A tyrosine on a helix of the target, a DUF2577 domain-containing protein, is the landmark of a binding site that also takes in hydrophobic strand residues and several loops. The binder is an 83-residue minibinder with three helices.

Target sequence: MKNPYSKLINHMREQGAKYNTPYVQIGIVVSEDPLTVKLGDLQISKDNLLVADYLLPDYKRKYSASGNLQFSENGSLGPTDSASVGDHGSHSHTLTGINIDTDHKQSGDLTLTDGLKKDDTVALIPTLDEQTYIILARLVSL

Starting binder sequence: SNYAKKLKKNFKLVLKSLKSAGPDSDFADAVKKLIERALDELDEIEEEFEDDDDDDDAEEEEFKKVQKVFEKFRREILKAANQ

At the start, that tyrosine, target Tyr54, is surrounded by binder Leu18, Pro23, Phe27 and Ala28. Binder helices 1 and 3 share the target loop from Pro22 to Val24, and helix 3 continues along target Ile125 to Leu128. All structures here are computed, and all effects on binding are predicted from them rather than measured. Each variant adds mutations to the working design, the best binder so far, and is compared with it.

The Leu18Asn/Ser25Thr variant's predicted affinity for the target decreases. Leu18, on binder helix 1, originally rests against target Tyr54, while Ser25, in the following loop, hydrogen-bonds to target Asp53. The variant cannot be placed reliably on the target. Losing a hydrophobic partner for the tyrosine is a plausible cause, but the two mutations are not separated here.

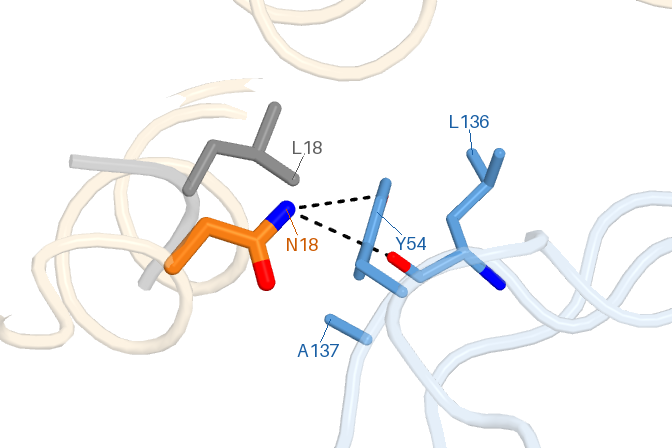
Leu18Asn with target Tyr54, Leu136 and Ala137, showing the old side chain in gray, the new one in orange and target residues in blue. In every panel, a dashed line is a polar contact in that particular model; some don't hold up in repeat predictions, and the text doesn't count them.

If Phe70Trp is engineered into the binder, the target is expected to find it much the same partner. Either ring at this helix 3 position meets target Pro22, Tyr23, Val24 and Ile125. Contacts appear nearby, including a salt bridge from binder Arg74 to target Glu130, but they bring no clear benefit, and Phe70 stays.

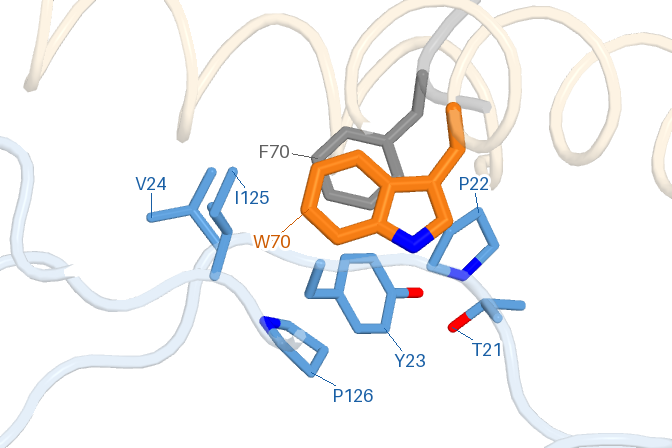
Phe70Trp with target Thr21 to Val24, Ile125 and Pro126.

For Leu18Asp, the predicted result is a loss of binding relative to the working design. The leucine that lies against target Tyr54 is now replaced alone, and again no dependable binding arrangement emerges. A short, charged carboxylate is costly to remove from water and probably makes a poor cover for the aromatic ring.

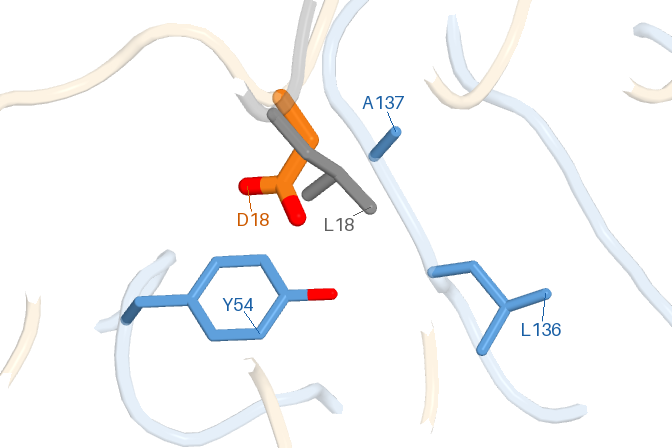
Leu18Asp with target Tyr54, Leu136 and Ala137.

When Asn10Gln is introduced into the working design, predicted binding improves. Both amides reach from helix 1 to touch target Tyr23 and Val24 and hydrogen-bond to the Val24 backbone. The unchanged contacts do not explain the gain, though glutamine's extra methylene may allow that bond a more relaxed geometry. Gln10 is carried forward.

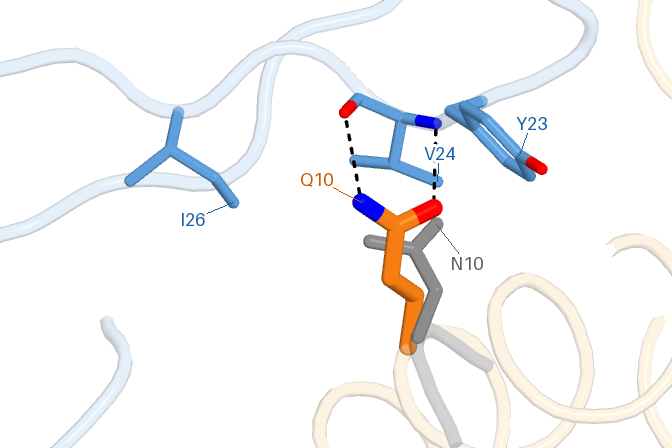
Asn10Gln with target Tyr23, Val24 and Ile26.

Assuming the binder acquires Pro23Ala, the complex is predicted to be more stable. Alanine keeps the contact this loop position makes with target Tyr54, while a backbone hydrogen bond from binder Gly22 to target Arg61 disappears. No new contact accounts for the gain; the loop may settle more easily without proline's rigid ring. Ala23 joins Gln10 in the working design.

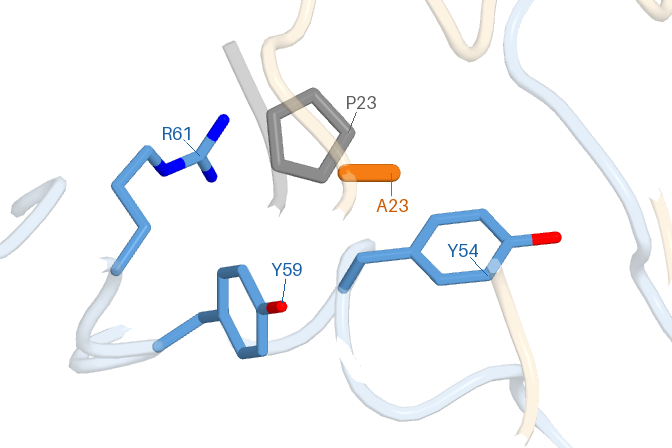
Pro23Ala with target Tyr54, Tyr59 and Arg61.

For the Leu18Ile variant, computed affinity stays level. Isoleucine lies against target Tyr54 as leucine does, which suggests that a hydrocarbon side chain of this size matters more than where it branches. The working design keeps leucine.

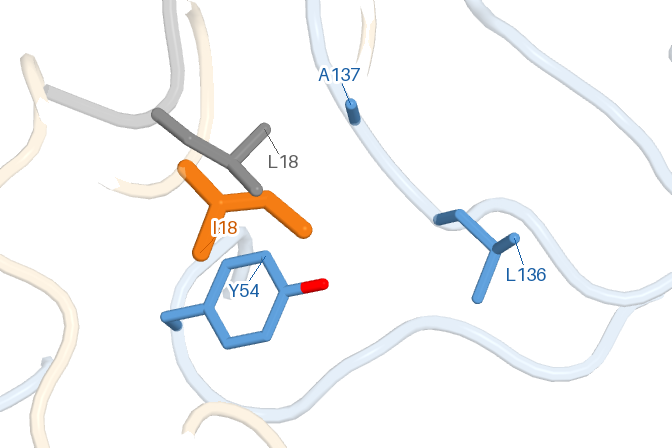
Leu18Ile with target Tyr54, Leu136 and Ala137.

The Lys6Phe/Arg74Ala variant's modelled affinity decreases. On helix 1, Phe6 retains the lysine's contact with target Tyr23 and adds target Leu8 and Met12. On helix 3, Ala74 only grazes target Ile125 and Pro126, giving up the arginine's hydrogen bonds to the backbone of target Pro126 and Thr127. The binder also shifts, parting its Phe63 from target Pro22 and its Leu78 from target Leu128, while forming other contacts. The lost hydrogen bonds may outweigh the new packing, although either mutation could be responsible.

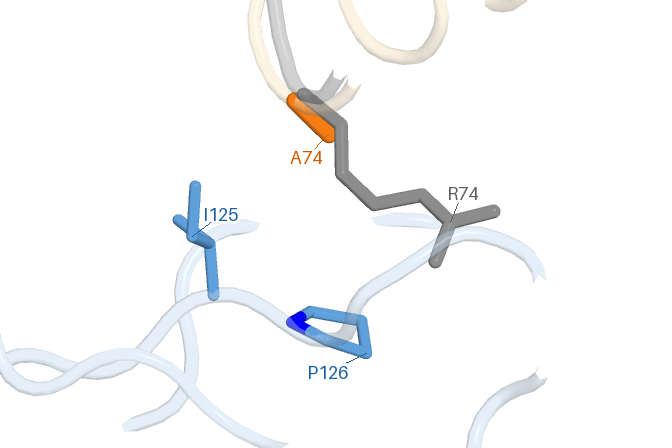
Arg74Ala with target Ile125 and Pro126, the old binder superimposed on the new pose.

With Glu60Arg engineered in, the binder is predicted to be an essentially unchanged partner. Neither side chain at this helix 3 position makes a lasting contact with the target, which is probably why reversing the charge matters so little. The mutation is not kept.

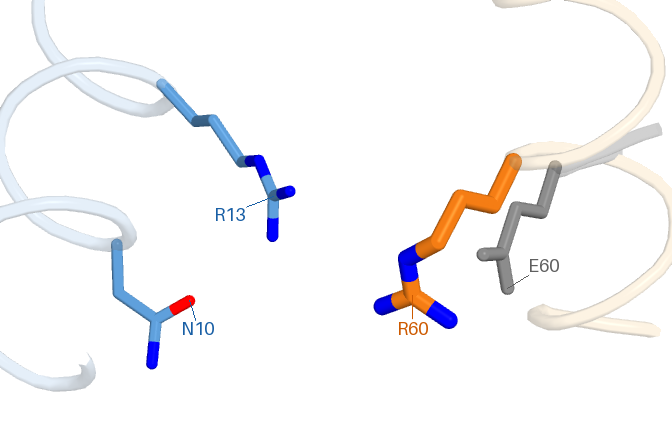
Glu60Arg with target Asn10 and Arg13.

For Ser25His, the computed result is a loss of binding. The binder's serine hydrogen-bonds to target Asp53 and also engages target Tyr59. Histidine touches and hydrogen-bonds to Tyr59 but loses the link to Asp53, and binder Asp24 loses a hydrogen bond to Tyr59 too. A small hydroxyl seems to fit this polar network better than a bulky ring.

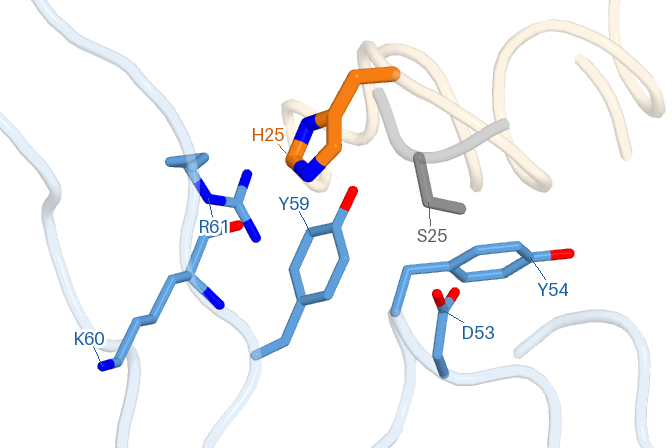
Ser25His with target Asp53, Tyr54 and Tyr59 to Arg61.

When Ala28Gly/Leu78Glu is introduced, modelled binding improves. Gly28, on helix 2, has only a glancing contact with target Tyr54, where alanine sat against it. Glu78, on helix 3, keeps the leucine's contacts with target Thr127 and Leu128 and adds a hydrogen bond to the Leu128 backbone. Contacts rearrange in both regions: binder Gly22 gains a backbone hydrogen bond to target Tyr59, for example, while binder Arg74 loses some packing. The glutamate's new bond or extra room beside the tyrosine could explain the gain, and neither is isolated. Both mutations are carried forward.

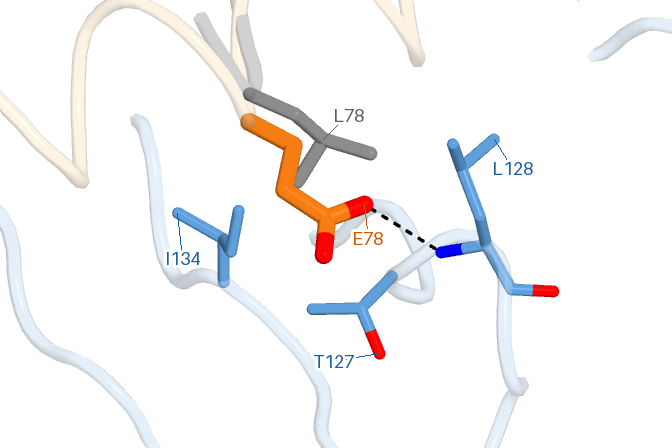
Leu78Glu with target Thr127, Leu128 and Ile134.

Assuming this updated binder acquires Phe70Trp, the complex is expected to be about as stable as before. Tryptophan covers the same target residues as phenylalanine, and this time it also hydrogen-bonds to the backbone of target Thr21. That bond may merely replace one to water. Phe70 remains.

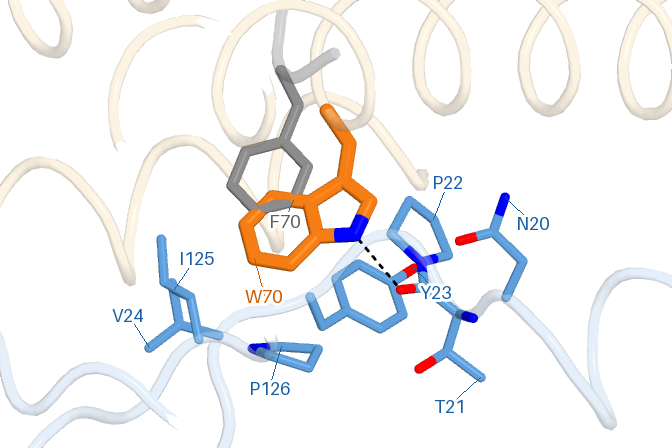
Phe70Trp with target Asn20 to Val24, Ile125 and Pro126.

For the Ser17Ala variant, predicted affinity stays level. The serine on binder helix 1 hydrogen-bonds to the backbone of target Arg138, whereas alanine just brushes target Ala137 to Leu139. The bond appears dispensable, but removing it offers no advantage, so serine is retained.

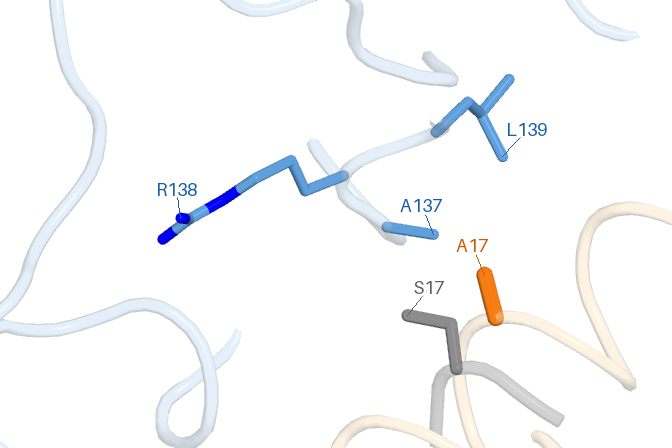
Ser17Ala with target Ala137, Arg138 and Leu139.

The Leu18Ile variant, now built on the updated working design, maintains its predicted affinity. Leucine here touches target Ala137 as well as Tyr54, and isoleucine keeps only the tyrosine contact. This suggests that the tyrosine is the more important neighbour. Leucine stays in place.

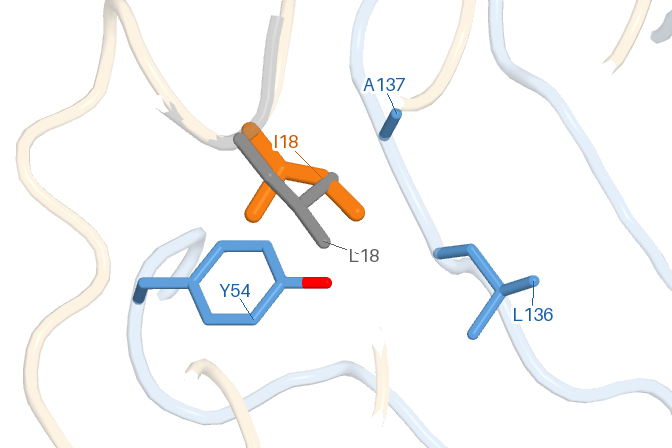
Leu18Ile beside target Tyr54, Leu136 and Ala137.

If Leu18Phe/Arg74Met is engineered in, the target is predicted to find the binder a far looser partner. In the working design, Leu18 fits against target Tyr54 and Ala137, while Arg74 hydrogen-bonds to the backbone of target Pro126 and Thr127 and forms a salt bridge with target Glu130. The variant has no trustworthy placement from which to read contacts. Methionine cannot reproduce the arginine's polar interactions, and phenylalanine may be too bulky, but their shares of the loss are unknown.

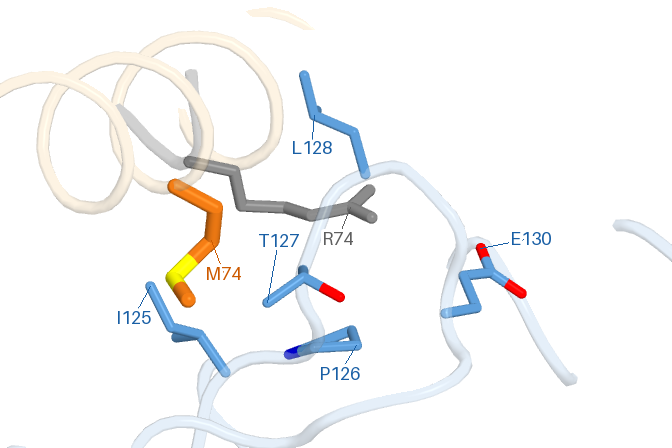
Arg74Met with target Ile125 to Leu128 and Glu130, the variant superimposed on the earlier design's pose.

For Val66Ile, predicted binding is on a par with the working design. Both branched side chains reach from helix 3 to target Pro22, and the added carbon finds no new partner. Valine appears sufficient and is kept.

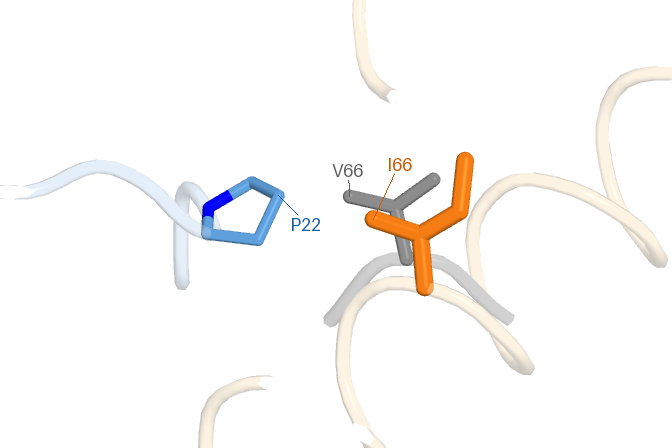
Val66Ile with target Pro22.

When Phe70Trp/Ala81Met is introduced, computed binding holds steady. Trp70 again adds a hydrogen bond to the backbone of target Thr21. Near the end of helix 3, Met81 reaches target Leu50 and Ile134, where alanine makes no consistent contact. Meanwhile binder Leu18 loses target Ala137 and binder Phe73 loses target Ile125, so gains and losses may cancel. Neither mutation is adopted.

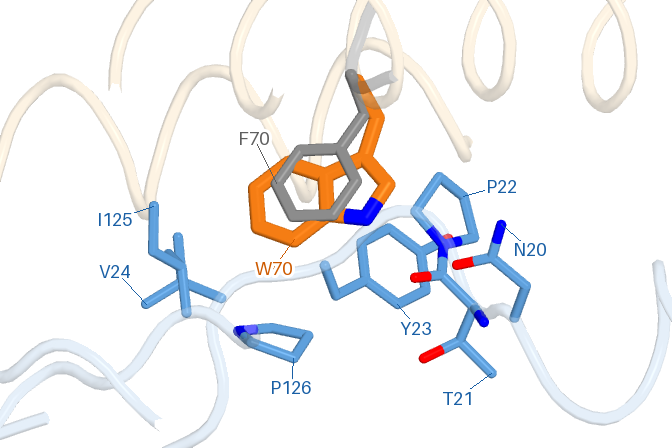
Phe70Trp beside target Asn20 to Val24, Ile125 and Pro126.

Assuming the binder acquires Gly28Pro, the modelled complex becomes much less stable. Proline makes fuller contact with target Tyr54 than glycine does, yet backbone hydrogen bonds from binder Ala21 to target Arg61 and from binder Gly22 to target Tyr59 are lost. Proline restricts the backbone and lacks an amide hydrogen, so it may distort helix 2 and the loop leading into it. Gly28 stays.

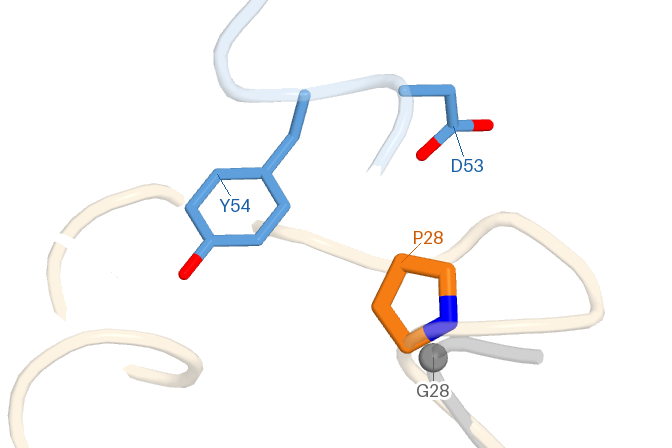
Gly28Pro with target Asp53 and Tyr54.

For the Phe63Met variant, expected affinity stays level. The phenylalanine on helix 3 leans on target Pro22, while methionine only skims that proline and target Ala17. This contact seems to contribute little, perhaps because binder Val66 and Phe70 also cover the proline. The mutation is left out.

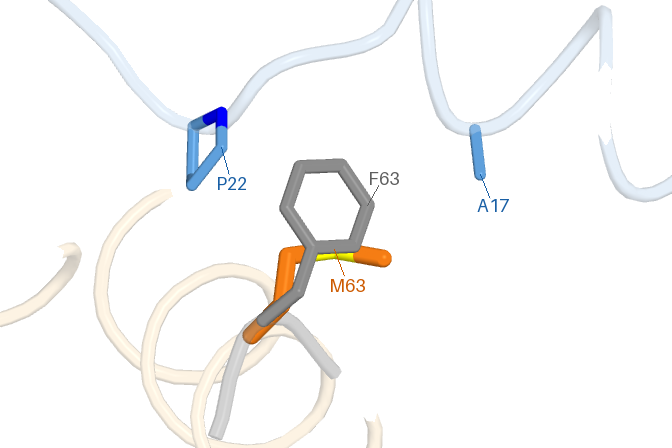
Phe63Met with target Ala17 and Pro22.

The Ser17Gly/Ile77Val variant's predicted affinity is maintained. Glycine gives up the serine's hydrogen bond to the backbone of target Arg138, and valine on helix 3 preserves the isoleucine's contact with target Ile125. The result agrees with Ser17Ala in suggesting that the hydroxyl is optional. Neither mutation is carried forward.

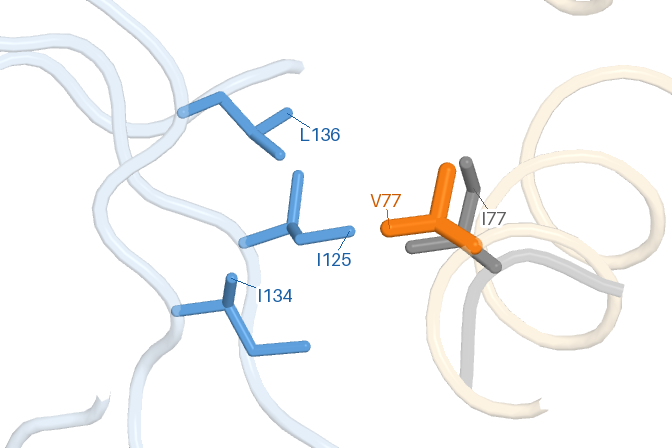
Ile77Val with target Ile125, Ile134 and Leu136.

The best design overall is Asn10Gln/Pro23Ala/Ala28Gly/Leu78Glu. It is predicted to bind far better than the starting binder, and its interface is modelled with confidence.

Final binder sequence: SNYAKKLKKQFKLVLKSLKSAGADSDFGDAVKKLIERALDELDEIEEEFEDDDDDDDAEEEEFKKVQKVFEKFRREIEKAANQ

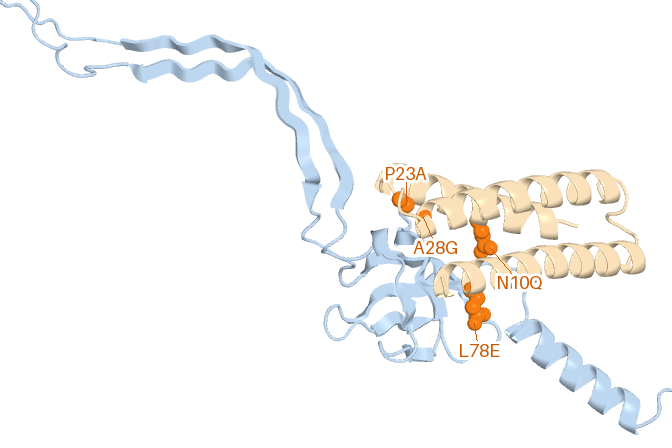
The whole final complex, with the target in pale blue, the binder in pale orange and side chains that differ from the start as orange spheres.

Against this target, the predictions favor a hydrophobic face edged with polar groups that reach exposed backbone. Around target Tyr54, they favor a medium-sized aliphatic residue, leucine or isoleucine, at binder position 18, alanine over proline at 23, and a small serine at 25 to meet target Asp53. Along target Pro22 to Val24, they favor glutamine at binder position 10 and accept either phenylalanine or tryptophan at 70. Binder Phe27 and Phe73 cover target Leu136, though neither is varied.

Along target Pro126 to Glu130, the predictions support keeping binder Arg74 for its backbone hydrogen bonds and salt bridge, with the caveat that it is only ever replaced alongside another mutation. Binder Glu78 and Gly28 are likewise favored as a pair. The changes tried at binder positions 17, 60, 63, 66, 77 and 81 leave predicted binding about level. The clearest things to avoid are aspartate at binder position 18, histidine at 25 and especially proline at 28; asparagine and phenylalanine at 18 are also suspect, on the weaker evidence of paired mutations.